Substitutions in a nanobody directed at an ATP-cone domain-containing protein

The target is an ATP-cone domain-containing protein from the Microgenomates group.

Target sequence: MYKVQKKDGTQEDFDPNKILSGVKKAGGSEEDAQKVLSEIQAWLPTAAQNNVVKALDIRTKGLEVLEQVSPEVFTKFKSYEKPPTS

Starting nanobody, numbered sequentially along the chain: EVQLVESGGGLVQPGRSLTLSCAASGFTVSYKGMGWYRQAPGKQRELVAAIFGSYTTYADSVKGRFTISRDNAKNSIYLQMNSLRPEDTALYYCAKLRLGSTNYNDVGSVDYWGQGTQVTVSS

Co-folded model of the target and the binder:
């Protein structure tokens, strides 16, 4: 099971439902949400280090997918979820 | 329209440093896989370095000498090349990687190429 490392250093289990609900909250269809989730899940094995992946990189991957498949959802998703300052 | 414009190549002596720049237009680099590739005369194009999010990957031959970086405000990526060797002589290409690419050593992972900038390391 993959873990997500948050900016504050804490970890939580990877939760597909957070991805799905975030995309739909931004106005995405179920199809958009499933596409984003599918691409993230396919990418996780190559990105994770000891089954841990950074939350910021999951967000970056989601934005990469959304920019290609639905620019309107991409724009709203980007504004909805405030990135940690870095 | 997607464009990648490399700059910073030139002729340098071994042991010196050089910085390559790549300015992107038509897309935002911050959410994309980006990379530097090179092709020496008579050889196939090979990966030098790639970046996606916080992850970077380097060819073994350049690890510890080259550093890839990204500047989101300038929509650009860079390659800092230190301790240059004659074997680094090549045409260097900026690349945007395809969505879903997982093997950056495969040039089929590249969506768009720049025109390339020549780096020549000669004593």
């Amino acid at each position: 099971m993959y873990k997500v490392q948050k900016k504050d250093g804490t970890q939580e289990d990877f939760d597909p439902n957070k991805i799905l609900s975030g995309v739909k909250k931004a106005g995405g269809s179920e199809e958009d949400a499933q596409k984003v989730l599918s691409e993230i899940q396919a990418w996780l094995p190559t990105a994770a280090q000891n089954n841990v992946v950074k939350a910021l990189d999951i967000r970056t991957k989601g934005l990469e997918v959304l920019e290609q498949v639905s620019p309107e959802v991409f724009t709203k998703f980007k504004s909805y979820e405030k990135p940690p300052t870095s | 329209e997607v464009q990648l414009v490399e700059s910073g190549g030139g002729l340098v002596q071994p042991g010196r440093s050089l910085t390559l720049s790549c300015a992107a237009s038509g897309f935002t680099v911050s959410y994309k896989g980006m990379g530097w590739y090179r092709q020496a005369p008579g050889k196939q194009r090979e990966l030098v370095a790639a970046i996606f999010g916080s992850y970077t990957t380097y060819a073994d031959s350049v690890k510890g000498r080259f550093t890839i970086s990204r500047d989101n405000a300038k929509n650009s990526i860079y390659l800092q090349m230190n301790s240059l060797r004659p074997e680094d002589t090549a045409l260097y290409y900026c690349a945007k990687l395809r969505l879903g690419s997982t093997n950056y050593n495969d040039v089929g992972s590249v969506d768009y190429w720049g025109q390339g900038t020549q780096v020549t390391v000669s004593s």

All structures and effects on binding described here are computed, not measured.

The first step, Y55G, alters a CDR2 tyrosine that rests against target Ala47 and Asp57 and hydrogen-bonds to both, to Ala47 through its backbone. Predicted binding is greatly reduced, so the starting design remains the reference, meaning the best design so far and the basis for the next substitution. The variant has no reliable pose. Glycine probably fails because it supplies neither the ring surface nor the hydroxyl.

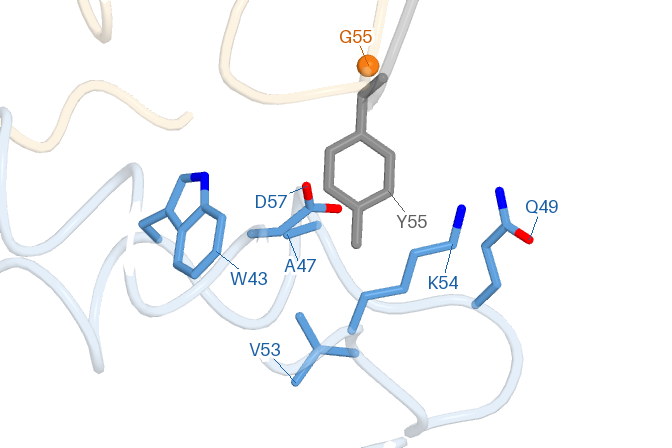
Y55G, with the old side chain in gray, the new residue in orange and target residues, including Trp43, Ala47 and Asp57, in blue. Throughout, dashed lines are the polar contacts of just the one model drawn; the text follows the consensus of the predictions, so the two can differ.

G33K places a lysine in CDR1 where a glycine only grazes target Glu64. The variant comes out far behind in the prediction and cannot be placed on the target with confidence. Although a nearby glutamate could attract lysine, there may be no room here for a long side chain.

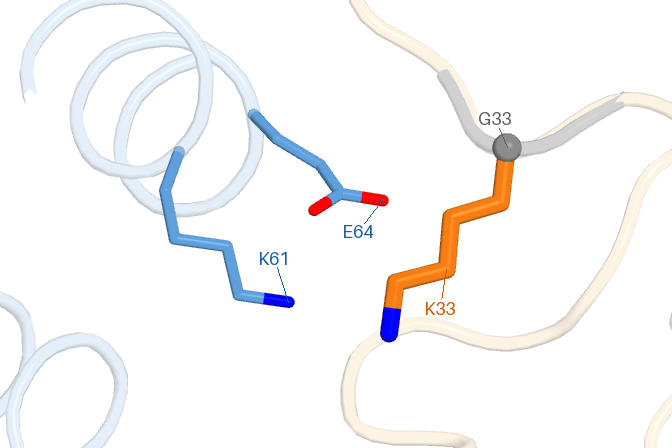
G33K laid onto the earlier design's pose, with target Lys61 and Glu64.

In CDR3, L99I rearranges a side chain that lies against target Glu64, Val65 and Gln68. The modelled interaction gets much weaker, and no dependable pose emerges. Isoleucine matches leucine in size and is similarly hydrophobic but branches closer to the backbone, which suggests that the fit against this helix depends on shape.

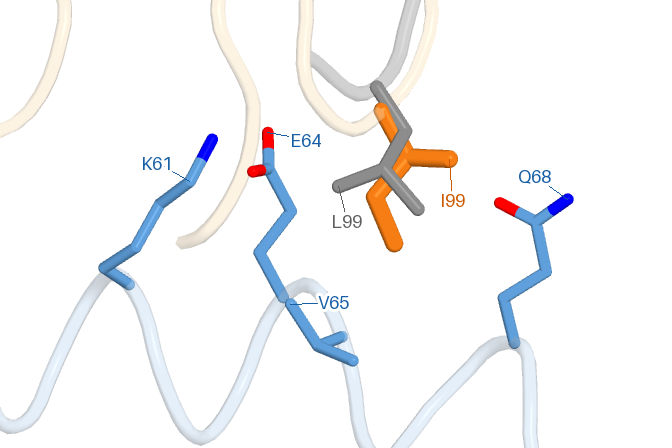
L99I beside target Glu64, Val65 and Gln68.

Y31K replaces the CDR1 ring that nestles among target Thr60, Leu63, Phe74 and Lys78. The predicted effect is strongly negative. The new contacts are uncertain, but a flexible lysine is unlikely to cover this largely nonpolar patch as a ring does, and it would bring a positive charge close to that of Lys78.

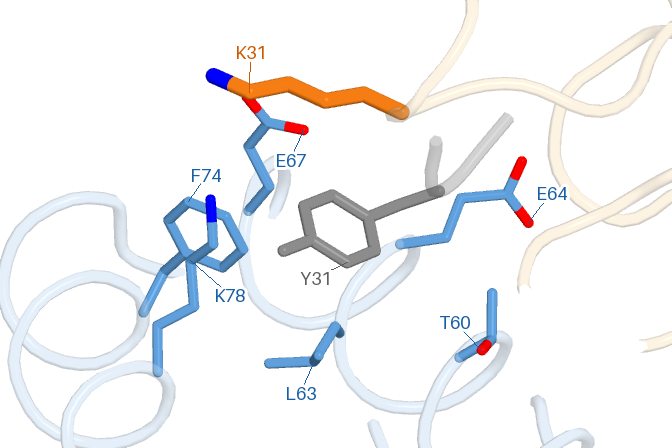
Y31K among target Thr60, Leu63, Phe74 and Lys78.

The next step, T102S, removes a methyl group from a CDR3 residue in contact with target Thr46. Predicted binding is reduced, and the bound arrangement becomes uncertain. Because serine retains the hydroxyl, the loss probably reflects the methyl group's packing or the restraint that a branched residue places on the loop.

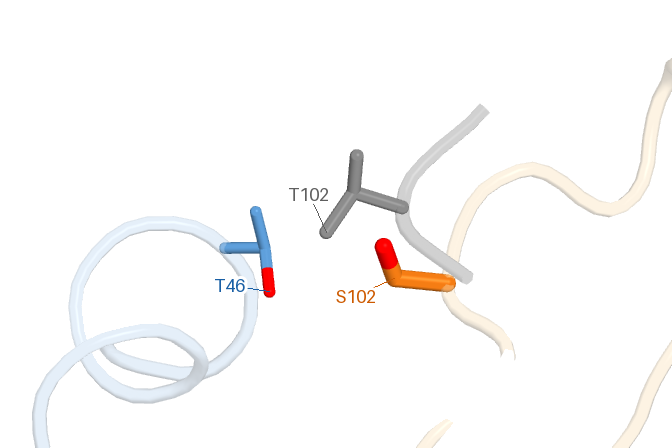
T102S next to target Thr46.

G53I introduces a branched hydrophobic side chain at a CDR2 glycine that makes only marginal contact with target Asp57 and Thr60. This variant falls far behind the reference in the prediction and has no well-defined pose. Isoleucine is probably too bulky for the space between the loop and the target helix.

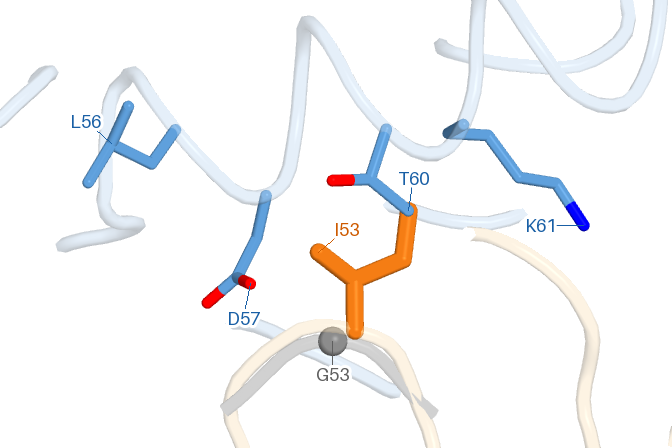
G53I laid onto the earlier design's pose, with target Leu56, Asp57, Thr60 and Lys61.

G53A adds a methyl group to the same glycine, again facing target Asp57 and Thr60. The modelled interaction gets stronger, and this variant becomes the reference. Ala53 now sits against both residues, while binder Phe52 gains contact with target Glu64 and binder Tyr55 with target Trp43. Taken with the isoleucine result, this suggests a small gap that a methyl group fills and a larger group overfills.

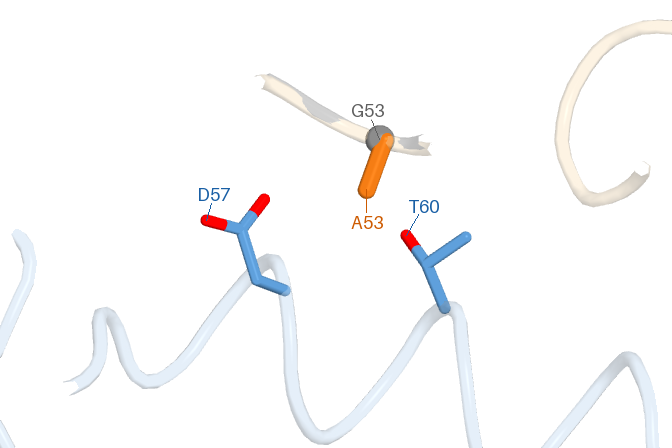
G53A facing target Asp57 and Thr60.

R98K exchanges one positive residue for another at a CDR3 position with no consistent target contact. Predicted binding is essentially unchanged, and the reference keeps Arg98. The lysine also makes no lasting contact, which probably explains why the exchange matters so little.

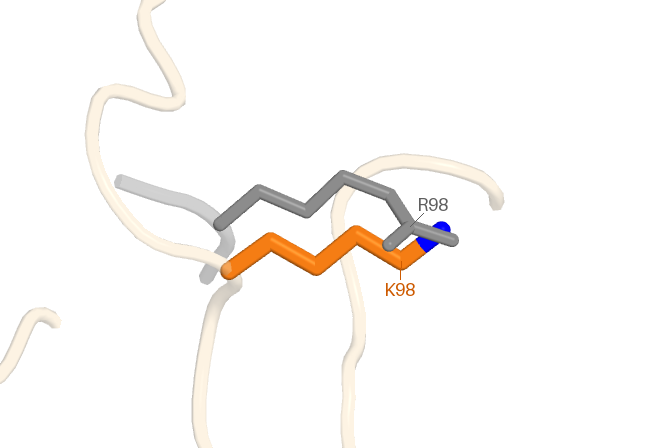
R98K, with no target residue close enough to be drawn.

Y55R acts on the CDR2 tyrosine, which in the current reference lies against target Trp43, Ala47 and Asp57 and hydrogen-bonds to the Ala47 backbone. The predicted effect is large and negative. Arginine preserves the contact and hydrogen bond with Ala47 but loses the packing against Trp43 and Asp57. That hydrogen bond appears insufficient without the broad face of the ring.

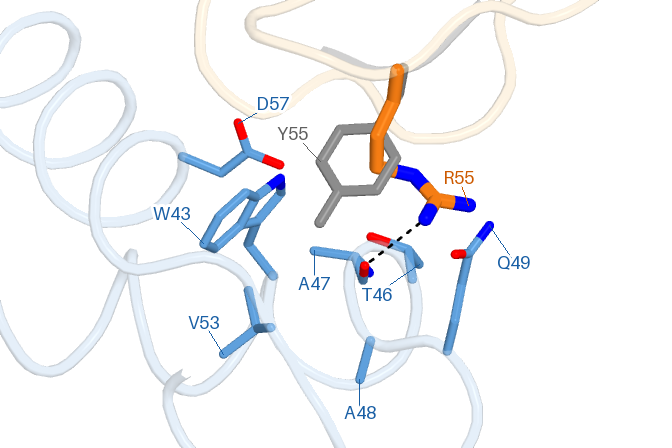
Y55R near target Trp43, Ala47 and Asp57.

G100S gives a small polar side chain to a CDR3 glycine that brushes target Glu39 and Lys61. The variant comes out behind in the prediction. Serine retains only a faint contact with Lys61 and forms no hydrogen bond to the target. These small changes do not readily explain the loss, though the loop may need a backbone conformation that favors glycine.

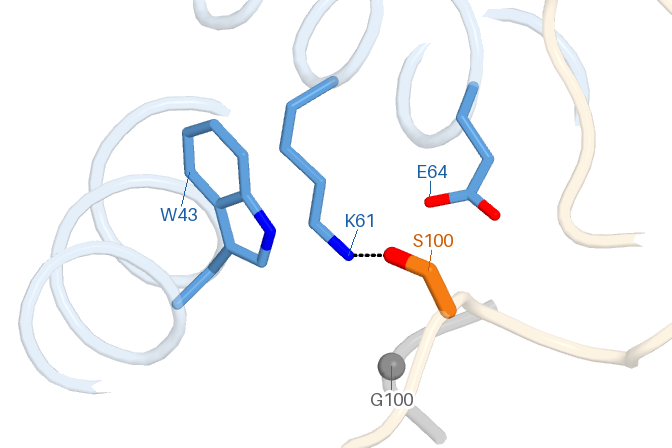
G100S, with the old binder laid onto the new pose beside target Trp43, Lys61 and Glu64.

In CDR1, K32F puts an aromatic ring in place of a lysine that forms a salt bridge with target Glu67. Predicted binding is sharply reduced, leaving no trustworthy pose. Phenylalanine offers the carboxylate neither a charge nor a hydrogen-bond donor, and its rigid bulk may also fit poorly.

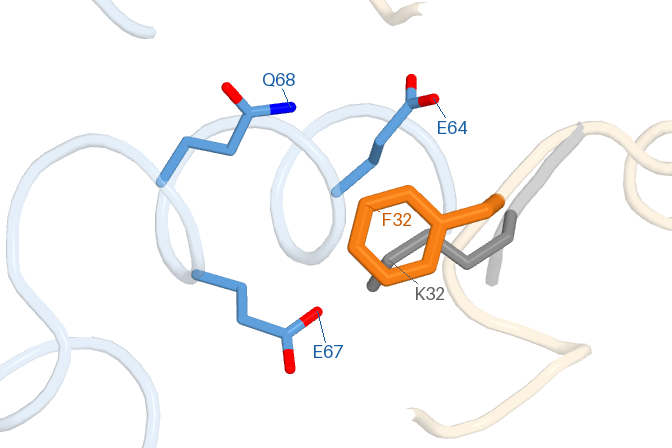
K32F laid onto the earlier design's pose, with target Glu64, Glu67 and Gln68.

F52H changes the CDR2 ring that is seated against target Trp43, Thr60, Lys61 and Glu64. The modelled interaction becomes far weaker, and the contacts of the histidine cannot be assigned reliably. A smaller, more polar ring is probably a poor match for the tryptophan and the hydrocarbon portions of the surrounding side chains.

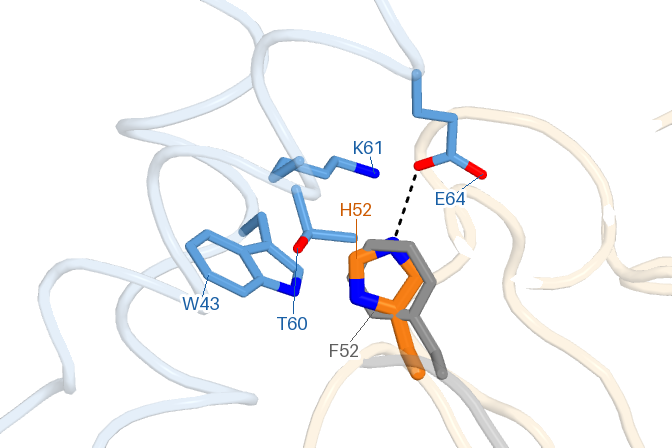
F52H among target Trp43, Thr60, Lys61 and Glu64.

In the same loop, S54K replaces a serine that hydrogen-bonds to target Asp57 through both its backbone and its hydroxyl. The prediction puts this variant far behind, with no settled pose. Serine can hold its donors close around the carboxylate, whereas the amine of lysine lies at the end of a long chain. An opposite charge apparently cannot replace that short-range geometry.

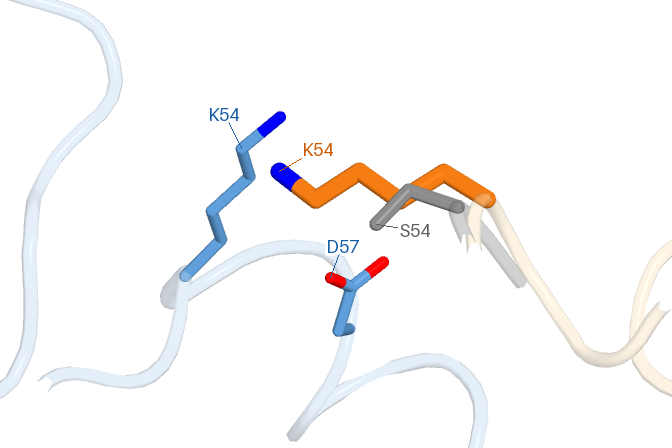
S54K laid onto the earlier design's pose, with target Lys54 and Asp57.

K32N substitutes a shorter, neutral amide for the CDR1 lysine paired with target Glu67. Predicted binding is improved, and K32N joins G53A in the reference. Asn32 hydrogen-bonds to Glu67, and binder Thr28 now does so too, through its backbone and side chain. Unlike phenylalanine, asparagine still gives the glutamate a polar partner, and its compactness may let the loop gather more closely around it.

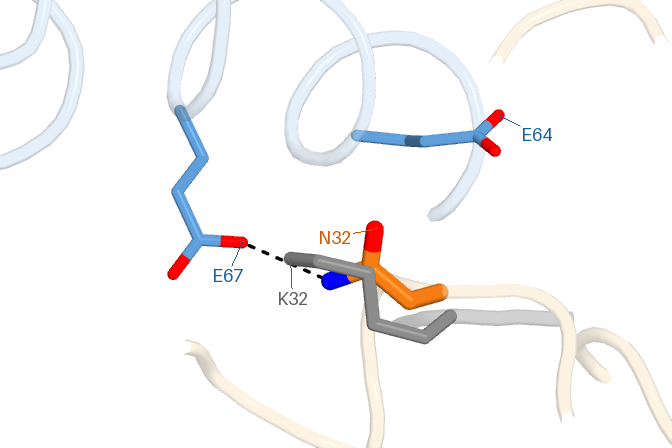
K32N beside target Glu64 and Glu67.

Y55N places the same amide in CDR2, where the tyrosine covers target Trp43, Ala47 and Asp57 and donates a hydrogen bond to the Ala47 backbone. The modelled interaction gets much weaker. Asn55 only skims Ala47 and Asp57, and both the hydrogen bond and the Trp43 contact disappear. The side chain seems too short to span the site.

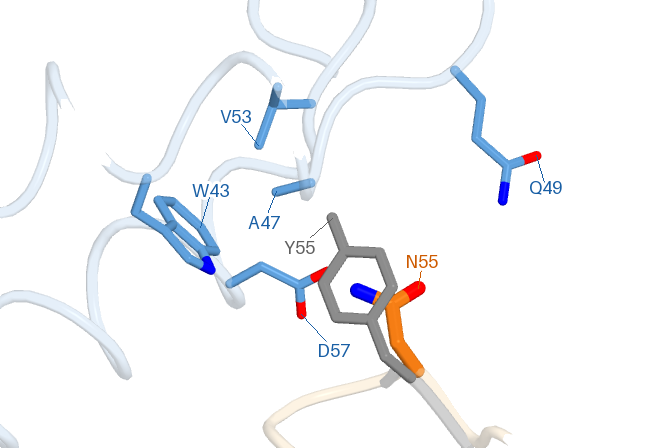
Y55N near target Trp43, Ala47 and Asp57.

F27L exchanges an aromatic side chain for an aliphatic one at a CDR1 position that scarcely reaches target Glu67. The predicted effect is negative. Leucine makes the same marginal contact, so the interface offers no direct explanation. Phenylalanine here often supports CDR1 from within the nanobody fold, and leucine may do this less well.

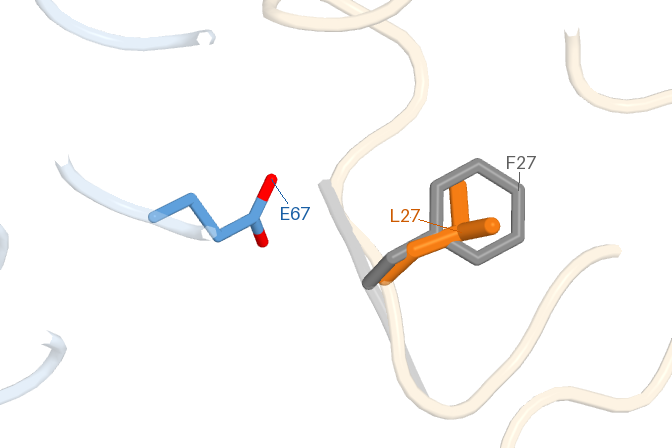
F27L near target Glu67.

Y55R is next applied to the reference containing Asn32, in which the tyrosine still meets target Trp43, Ala47 and Asp57 and bonds to the Ala47 backbone. Predicted binding is again greatly reduced, this time without a credible pose. The glycine, asparagine and arginine results together suggest that neither polarity nor length can stand in for a ring tipped with a hydroxyl.

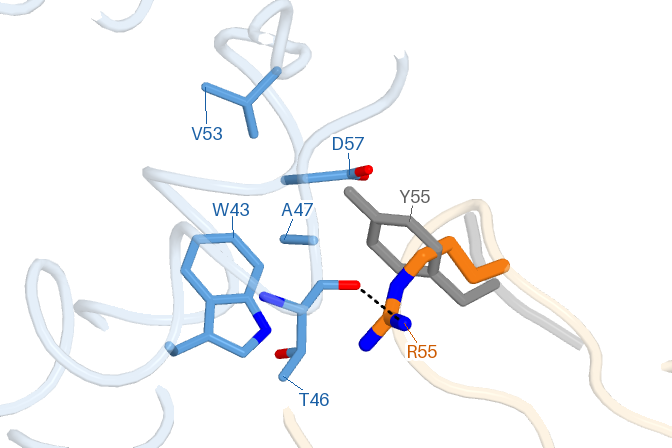
Y55R with target Trp43, Thr46, Ala47, Val53 and Asp57.

S30M introduces a longer, nonpolar side chain at a CDR1 serine that lightly touches target Thr60. The variant comes out ahead in the prediction and becomes the reference, carrying G53A and K32N with it. Methionine has only the same slight contact with Thr60, so the contacts do not account for the gain. An indirect effect on the loop that presents binder Tyr31 is one possibility.

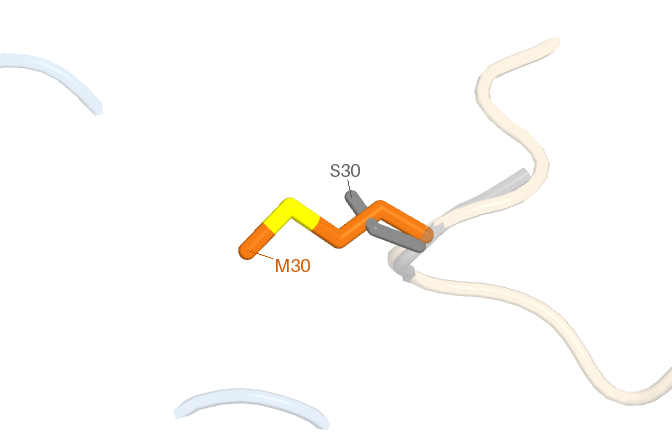
S30M, with no target residue near enough to be drawn.

F52Y adds a hydroxyl to the CDR2 ring lying against target Trp43, Thr60, Lys61 and Glu64. Predicted binding is about the same, and Phe52 stays in the reference. Tyrosine keeps the packing and adds hydrogen bonds to Glu64 and the Lys61 backbone. The cost of removing water from these polar groups may offset the new bonds. Alongside the histidine result, this points to the six-membered ring as the important feature.

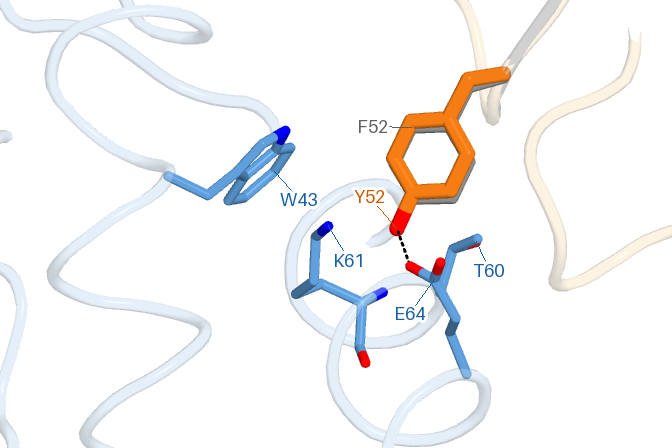
F52Y among target Trp43, Thr60, Lys61 and Glu64.

The best design overall is S30M/K32N/G53A, which comes out far ahead of the starting nanobody in the prediction and has a confidently modelled interface.

Final sequence: EVQLVESGGGLVQPGRSLTLSCAASGFTVMYNGMGWYRQAPGKQRELVAAIFASYTTYADSVKGRFTISRDNAKNSIYLQMNSLRPEDTALYYCAKLRLGSTNYNDVGSVDYWGQGTQVTVSS

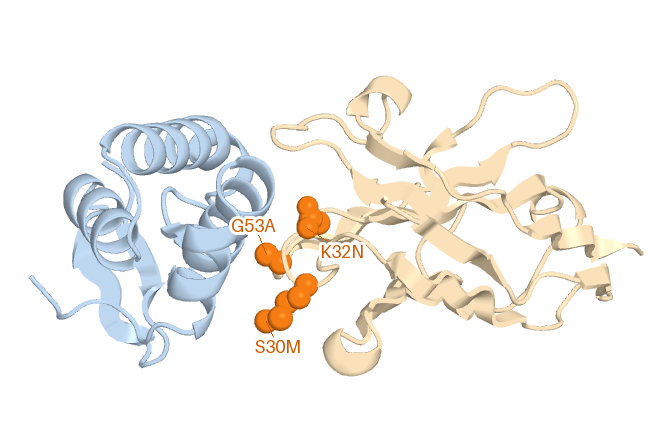
The whole final complex, with the target in pale blue, the binder in pale orange and the side chains that differ from the start as orange spheres.

The predictions favor a binder that lays aromatic rings on this target's mostly helical surface. Binder Tyr31 covers target Thr60, Leu63, Phe74 and Lys78, while phenylalanine or tyrosine at binder position 52 fits against target Trp43, Thr60, Lys61 and Glu64. Binder Tyr55 combines packing on target Trp43, Ala47 and Asp57 with hydrogen bonding. The target's acidic residues are best served by compact polar partners, with binder Ser54 at Asp57 and binder Thr28 and Asn32 at Glu67.

Elsewhere on the binder, the predictions favor closely matched shapes: alanine at 53 against target Asp57 and Thr60, threonine at 102 against target Thr46, and leucine at 99 against target Glu64, Val65, Gln68 and, in the final design, Glu39. Binder Met30, Phe27 and Gly100 are also preferred to the alternatives tried, for reasons the contacts leave open. The changes to avoid are replacing the interface rings with smaller or charged residues, adding large side chains at binder positions 33 and 53, placing a nonpolar ring at 32, altering the branching at 99 or 102, and introducing a positive charge merely because a target carboxylate lies nearby.